# Engineering a minibinder against a MazG domain protein

The target was the NTP pyrophosphohydrolase MazG putative catalytic core domain-containing protein.

Target sequence: MEYLIKHLDHTDRRIKKIAIHYGYDVESIKLVEEMSELTQAICKHRESKDKAKTLNNIKGEMADVYVVLEQMKYLLNISDEDIEELKEFKINRQLIRMKTEGKK

Starting minibinder sequence: SDAAREKRRIIRRYLKNIPKNVRETLRIIKRLLARGGPEENKELRKVEKGEKELYKRAMKLLKQL

In silico complex, binder last:
Amino acid sequence: MEYLIKHLDHTDRRIKKIAIHYGYDVESIKLVEEMSELTQAICKHRESKDKAKTLNNIKGEMADVYVVLEQMKYLLNISDEDIEELKEFKINRQLIRMKTEGKK
Amino acid sequence: SDAAREKRRIIRRYLKNIPKNVRETLRIIKRLLARGGPEENKELRKVEKGEKELYKRAMKLLKQL
Repeated sequence: MEYLIKHLDHTDRRIKKIAIHYGYDVESIKLVEEMSELTQAICKHRESKDKAKTLNNIKGEMADVYVVLEQMKYLLNISDEDIEELKEFKINRQLIRMKTEGKK
Repeated sequence: SDAAREKRRIIRRYLKNIPKNVRETLRIIKRLLARGGPEENKELRKVEKGEKELYKRAMKLLKQL
């Protein structure tokens, strides 16, 4: 547990280090590029007869997007609290929408 | 400066990949549209529209770089 916690904290510090090194101009374009790769991977998966292979590709592209998203949050000064509040609102809105979709 | 030139080179490299990815994604979407049902195709057409816009934006940024 303690080793795993320290490793996760170090990973966050490493992400900030990378973001600081390259900066917003590079990382913002990288995020767009990684999202386009994830989009392609998902489309390939829907088409694929080899779902195991294309799932592995999605995992790789998702990991890329996760890392660059964390970099962008730091570079844009977006707090985890800001994101969590918006996620809570969007999740609740969708749950309400699902209930009304079942009514006339 | 050397640092600025290197960053611009890296940006150009990533930016060039975006139109390539979009073209391939649009080919796949066209095939999916040919076999999809109404609900799936409605969502696929939204993706298609977004991909076409992304292509235009990326090409514009490449020209400006």

All structures and binding outcomes here were computed, and only experiments could confirm them.

## N21K/E40W

The N21K/E40W mutant was predicted to bind about as well as the starting design, which remained the incumbent. In binder helix 1, N21 had hydrogen-bonded to target S36 and Q40, whereas the longer lysine lay against target E37. In helix 2, tryptophan kept the contact of binder E40 with target R46 but, being uncharged, lost the salt bridge. Binder E24 gained a hydrogen bond to target Q40, which may have helped offset these losses.

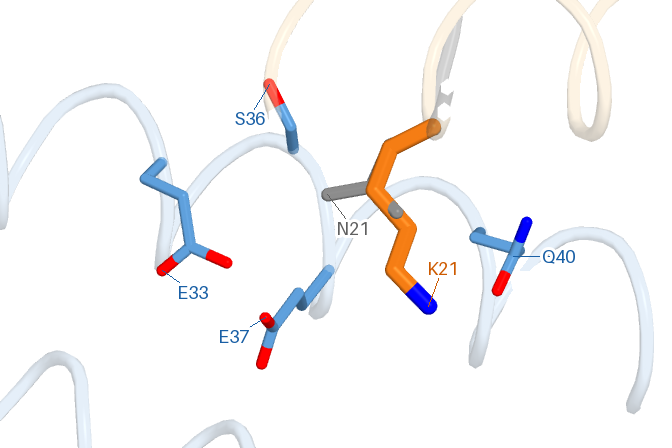
N21K is shown near target E33, S36, E37 and Q40, with the old side chain gray, the new one orange and target residues blue. Here and below, any dashes link polar atoms that lie close in one sampled model; the text goes by what most predictions agree on, which may be fewer bonds.

## K7L/R35Y/E51Y

With K7L/R35Y/E51Y, predicted affinity decreased sharply. In the incumbent, binder K7 rested on target V26, binder R35 hydrogen-bonded to the backbone of target R46, and binder E51 in helix 2 grazed target T39. The mutant could not be placed reliably on the target. Replacing charged side chains with less polar ones may have been unsuitable, but no single substitution could be blamed.

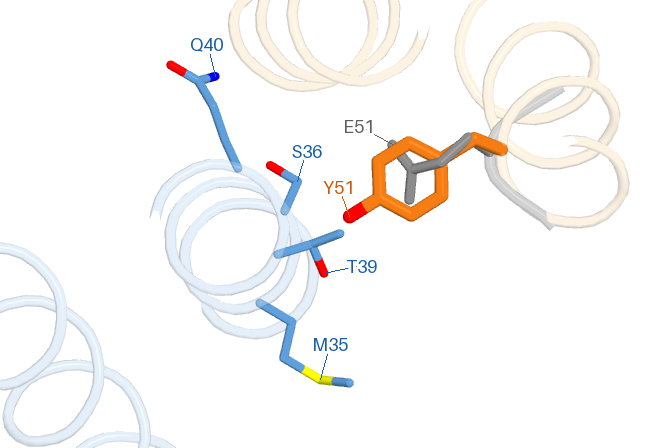
E51Y is overlaid on the incumbent's pose near target M35, S36, T39 and Q40.

## I29F/L32Y/E51R

The I29F/L32Y/E51R mutant came out behind the incumbent in the prediction. Binder L32 had nestled against target C43, R46 and E47, while binder I29 and E51 only brushed target C43 and T39, respectively. Aromatic rings may have been too bulky for this end of helix 1, although the mutant's binding geometry was too uncertain to show it.

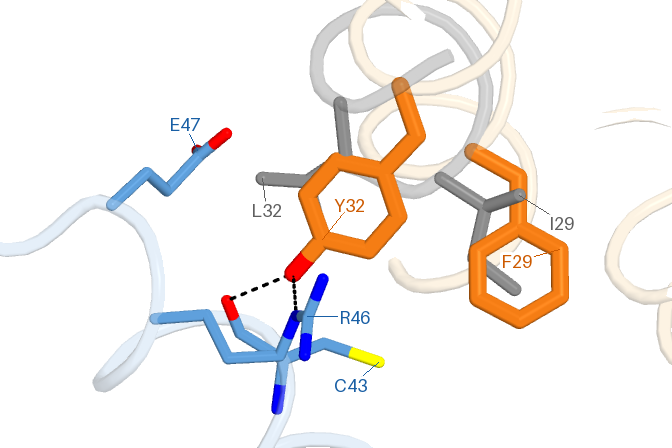
L32Y and I29F are shown with target C43, R46 and E47.

## I11F/R31N/R35K

I11F/R31N/R35K gave a poorer predicted binder. In the incumbent's helix 1, I11 lay against target D25 and V26, R31 formed a salt bridge with target E47, and R35 bonded to the backbone of target R46. No dependable complex emerged for the mutant. Short, neutral asparagine cannot reproduce an arginine salt bridge, which offered one plausible explanation.

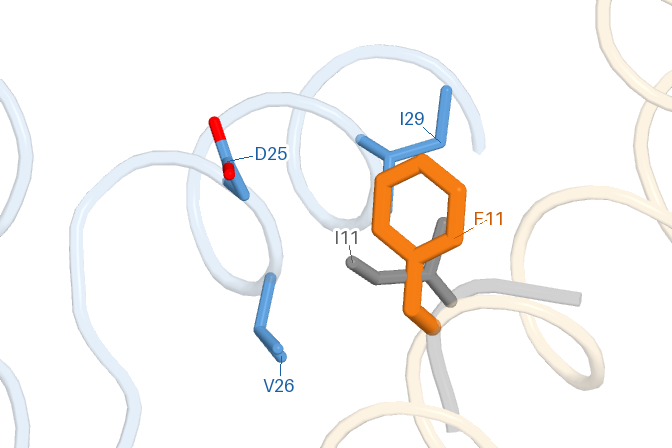
I11F is shown beside target D25, V26 and I29.

## K7Y/N17R/T25H

The K7Y/N17R/T25H mutant was predicted to bind far worse than the incumbent. Along binder helix 1, K7 had contacted target V26, N17 had hydrogen-bonded to target E33, and T25 had lightly touched target S36, T39, Q40 and C43. With those neighbours close by, the threonine site may have lacked room for a ring, though the mutant's contacts could not be established.

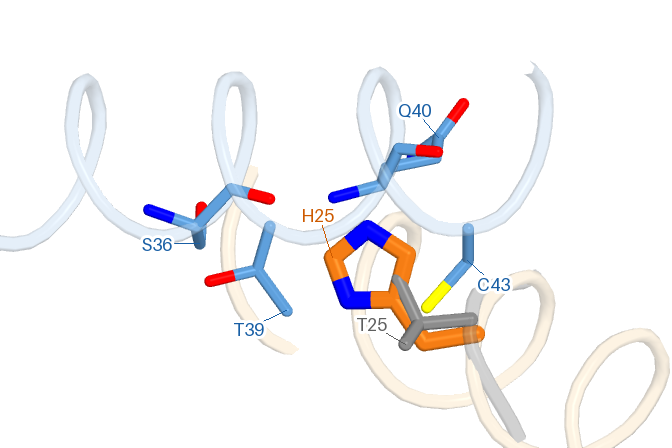
T25H is overlaid on the incumbent's pose among target S36, T39, Q40 and C43.

## N17F/I18Y/L32W

Together, N17F/I18Y/L32W were predicted to be strongly deleterious. Phenylalanine could not supply the hydrogen bond from binder N17 to target E33. Binder I18 had fitted against target V32 and E33, and binder L32 against target C43, R46 and E47. Large rings at these sites might have held helix 1 away from the target, but there was no trustworthy arrangement in which to check this.

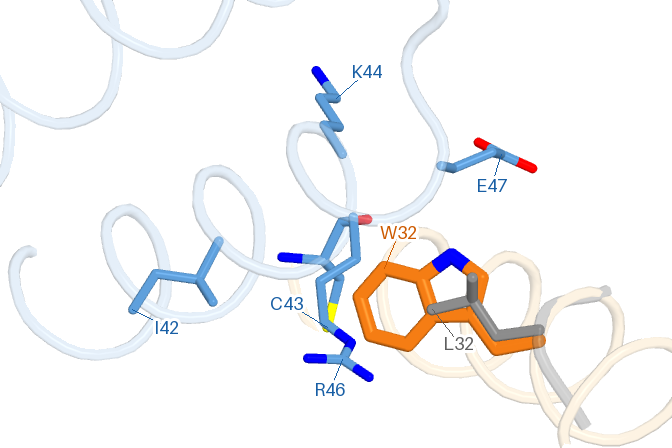
L32W is superimposed on the incumbent's pose near target C43, R46 and E47.

## Y14Q/R35N

Predicted affinity decreased with Y14Q/R35N. The ring of binder Y14 had lain across target K30 and E33, and binder R35 had reached the backbone of target R46. The smaller, neutral amides may have covered less of the target helix, although where the mutant sat remained unclear.

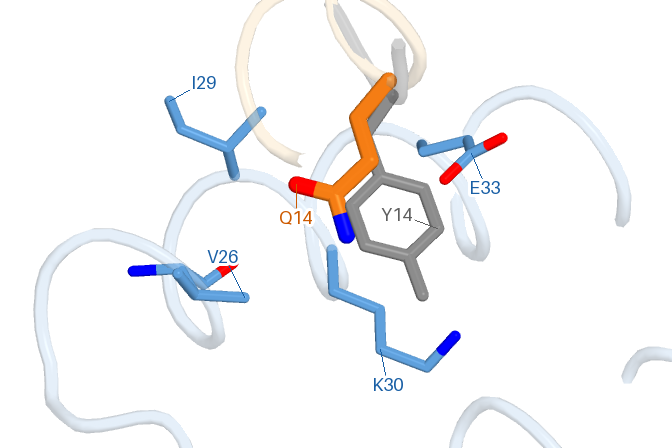
Y14Q is shown with target V26, I29, K30 and E33.

## K7L/I10L/R31M

The K7L/I10L/R31M mutant was a poorer predicted binder than the incumbent, still the starting design. Binder K7 and I10 had contacted target V26 and Y22, respectively, and the contacts of their replacements were unresolved. Methionine kept much of the length of binder R31 without its charge, so losing the salt bridge to target E47 was again a possible cause.

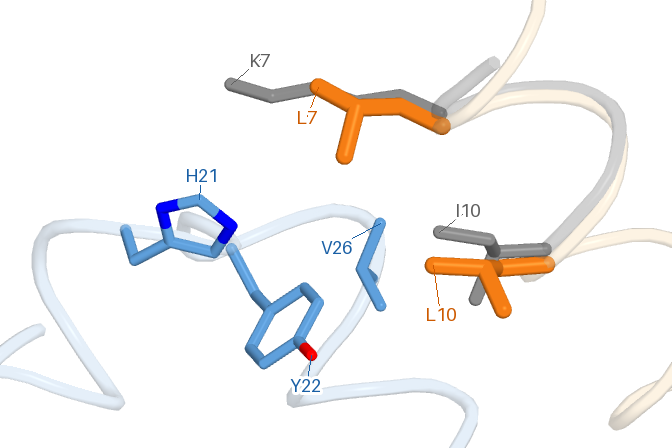
K7L and I10L are shown near target H21, Y22 and V26.

## I11F/R31V/R35Q

In the prediction, I11F/R31V/R35Q came out behind the incumbent. Like I11F/R31N/R35K, it put a ring where binder I11 had met target D25 and V26, removed the charge facing target E47, and yielded no reliable placement. The similar outcomes suggested that a shared change mattered, but did not separate the phenylalanine from the loss of binder R31 or R35.

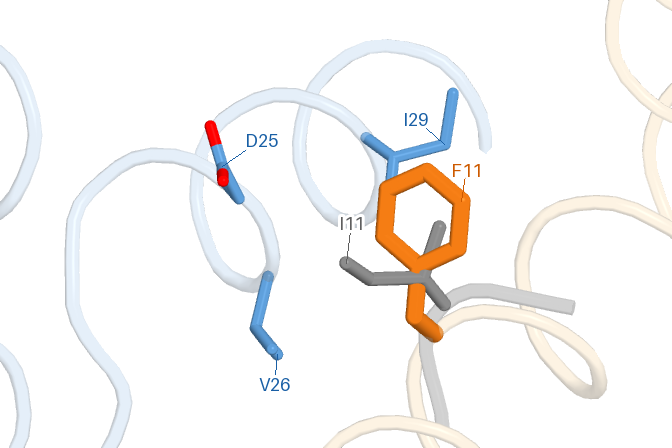
I11F is drawn with target D25, V26 and I29.

## Y14K/R35K/M59Q

The Y14K/R35K/M59Q mutant was predicted to bind better and became the incumbent. Binder K14 kept the tyrosine's contacts with target K30 and E33, added target I29, and formed a salt bridge with target E33. Lysine plausibly suited this mixed surface because its hydrocarbon stem could cover nonpolar atoms while its charged tip met the carboxylate.

Binder K35 lost the arginine's bond to the target backbone, and position 59 in helix 2 had no lasting target contact before or after. Elsewhere, binder K7 gained contact with target Y22, while binder N17 loosened against target E33 and binder N21 against target S36 and Q40. The new salt bridge was the likeliest source of the gain, but Y14K was not tested alone.

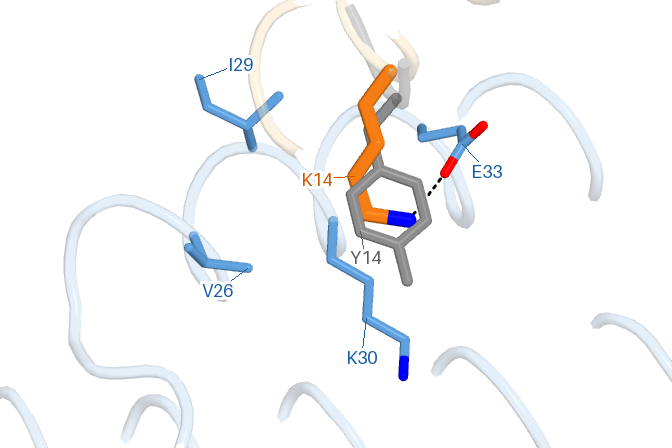
Y14K is shown with target V26, I29, K30 and E33.

## E48Q

E48Q was predicted to be neutral and was not retained. Neither glutamate nor glutamine at this position in binder helix 2 engaged the target consistently, which fitted the lack of effect from removing the charge.

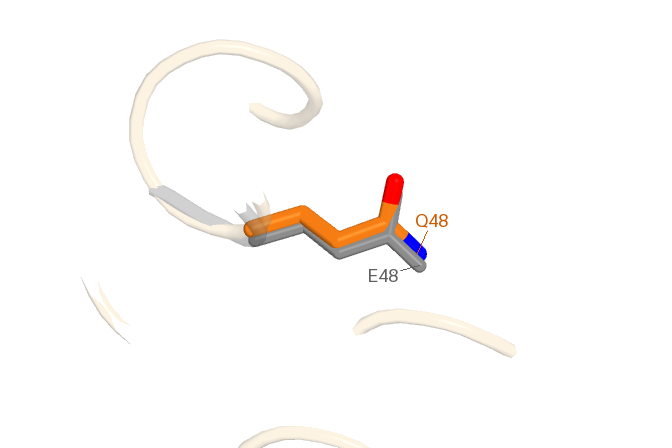
E48Q is shown with no target residue close enough to draw.

## T25R/E51L

The T25R/E51L mutant came out far behind the incumbent in the prediction. Binder T25 had skimmed target S36, T39, Q40 and C43, and binder E51 had just reached target T39. The mutant's position on the target was uncertain. Both histidine and arginine at binder position 25 had now accompanied large losses, suggesting limited space, although every mutant that replaced binder E51 had also fallen behind.

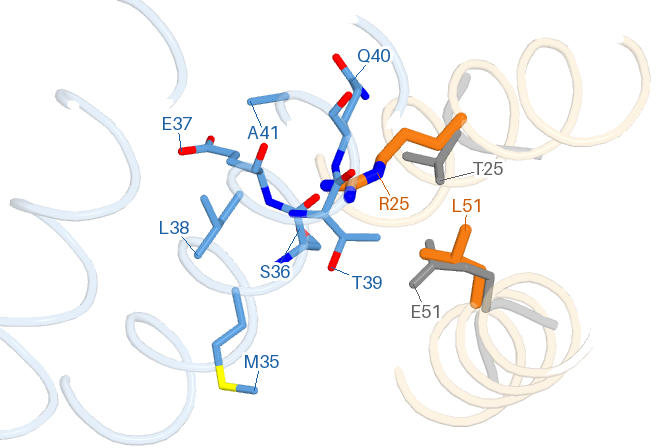
T25R and E51L are overlaid on the incumbent's pose near target S36, T39 and Q40.

## P19L

Predicted affinity increased with P19L, which was carried into the incumbent. Neither side chain made a persistent target contact. Nearby, however, binder N17 gained a hydrogen bond to target E37, and binder N21 exchanged a backbone hydrogen bond with target Q40 for a side-chain one. Binder K7 lost contact with target Y22.

Proline lacks the backbone amide hydrogen needed for regular helical bonding, whereas leucine favors helices. The substitution may therefore have acted indirectly, steadying helix 1 and positioning its polar side chains.

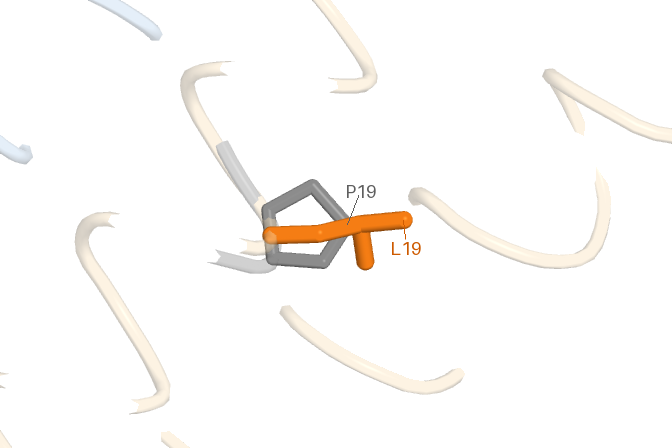
P19L is shown with no target residue within drawing distance.

## K7R/K14I

The K7R/K14I mutant was predicted to bind worse than the incumbent. Binder R7 contacted target V26 just as lysine had. Binder I14 still lay against target I29, K30 and E33 but could not form the salt bridge, and the bond from binder N21 to target Q40 reverted to its backbone form. With the packing partners preserved, the result suggested that charge mattered at binder position 14, though K7R could also have contributed.

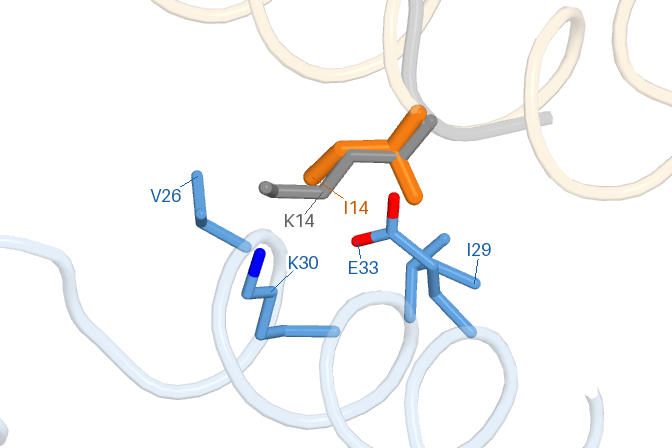
K14I is shown with target V26, I29, K30 and E33.

## A4E

A4E left predicted affinity essentially unchanged, and the incumbent stood. This position near the start of binder helix 1 formed no stable target contact as either alanine or glutamate, so the added charge had no evident partner across the interface.

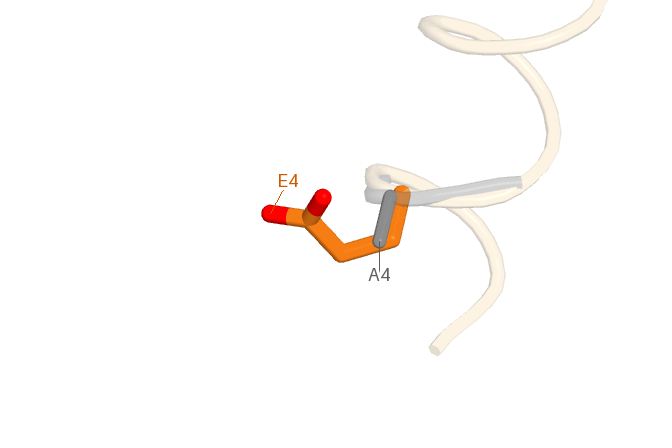
A4E is shown with no target residue near enough to include.

## I11L/K14F

I11L/K14F produced a much poorer predicted binder. Binder L11 contacted target I29 instead of D25 and V26, while binder F14 kept the lysine's neighbours but lost the salt bridge to target E33. Binder N17 lost its hydrogen bond to target E37, and binder L32 its contact with target E47. Gains that included a salt bridge from binder K7 to target D25 evidently did not compensate. The outcome again argued for lysine at binder position 14, with the altered fit at position 11 a possible further cost.

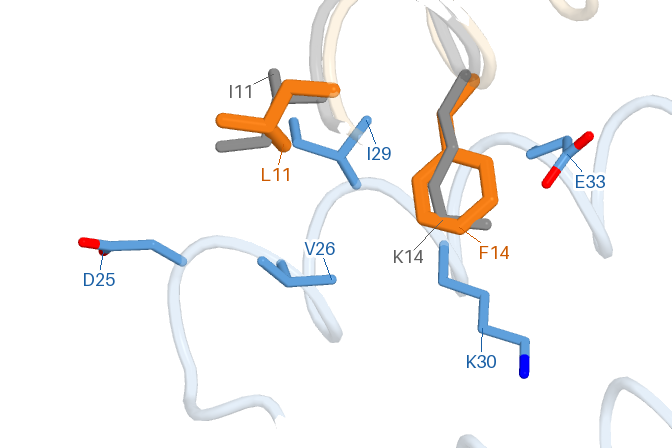
K14F and I11L are shown with target D25, V26, I29, K30 and E33.

## R27K

The R27K mutant came out about level with the incumbent in the prediction and was set aside. The substitution preserved a positive charge at a site in binder helix 1 that had no sustained target contact. Binder E24 lost its contact with target Q40 at little apparent cost.

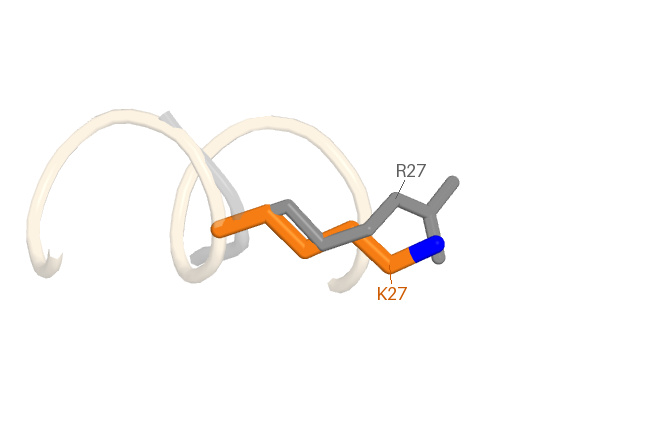
R27K is shown with no target residue close enough to appear.

## I11L/E24K/I28Y

The combination I11L/E24K/I28Y was predicted to be deleterious. Binder L11 traded target D25 for I29 while keeping V26, and binder K14 lost its own contact with target I29. Binder K24 still met target Q40, and binder Y28 added target Q40 to the isoleucine's partners, target C43, K44 and E47. Binder K7 gained a salt bridge to target D25. These contacts did not clearly explain the loss, although leucine may have competed with binder K14 for target I29.

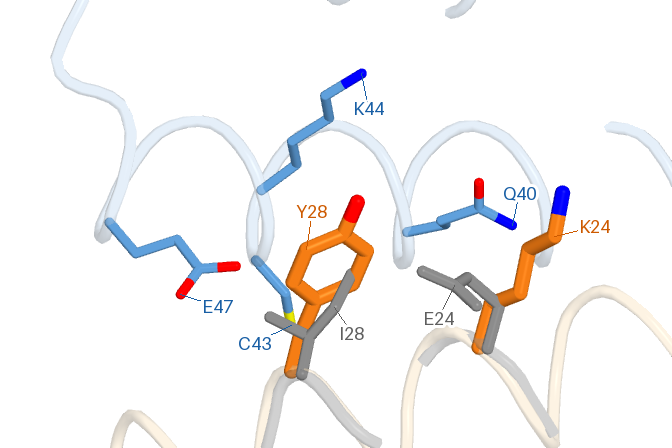
I28Y and E24K are shown with target Q40, C43, K44 and E47.

## A4E/R57V

The A4E/R57V mutant came out ahead in the prediction and replaced the incumbent. Neither binder position 4 in helix 1 nor position 57 in helix 2 held a target contact before or after. Because A4E alone had been neutral in the same background, the gain pointed to R57V, by itself or together with A4E. The contacts offered no explanation.

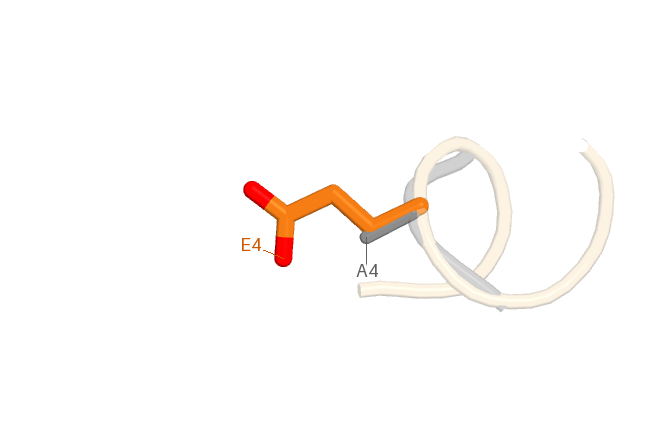
A4E is drawn with no target residue in range.

## A4E/Y14K/P19L/R35K/R57V/M59Q

The best design carried these six substitutions and was predicted to bind far better than the starting design, with a confidently modelled interface.

Final sequence: SDAEREKRRIIRRKLKNILKNVRETLRIIKRLLAKGGPEENKELRKVEKGEKELYKVAQKLLKQL

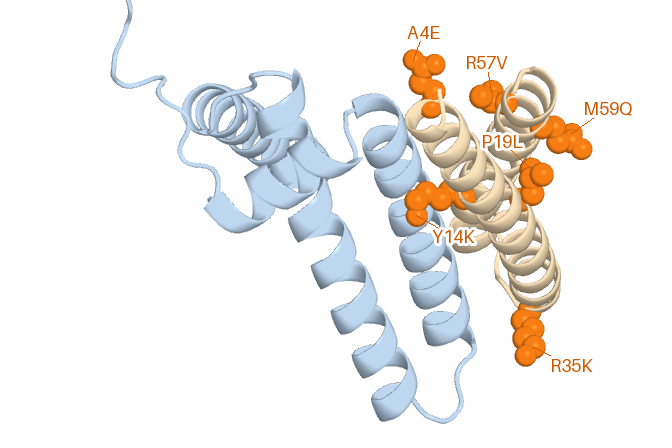
The whole final complex is shown with the target pale blue, the binder pale orange and the side chains that differ from the start as orange spheres.

The predictions favored a binder that laid helix 1 along the target's helical surface from D25 to E47. Aliphatic side chains supplied much of the fit: binder I11 against target D25 and V26, binder L15 against target I29, binder I18 against target V32 and E33, and binder I28 and L32 against the patch of target C43, K44, R46 and E47. Binder K7 and E24 added contacts with target V26 and Q40, respectively.

Around these, the predictions favored complementary charges, with binder K14 facing target E33, binder R31 facing target E47, and binder E40 facing target R46. The amide of binder N17 bonded to target E33 and E37, and that of binder N21 to target S36 and Q40, although binder N21 and E40 could be replaced together with little predicted effect. Away from the contact face, leucine was favored over proline at binder position 19.

The changes to avoid, inferred from mutants with several substitutions, were bulky side chains at binder position 25, aromatic rings at binder positions 11, 18, 28 and 32, leucine at binder position 11, and uncharged replacements for binder K14 or R31.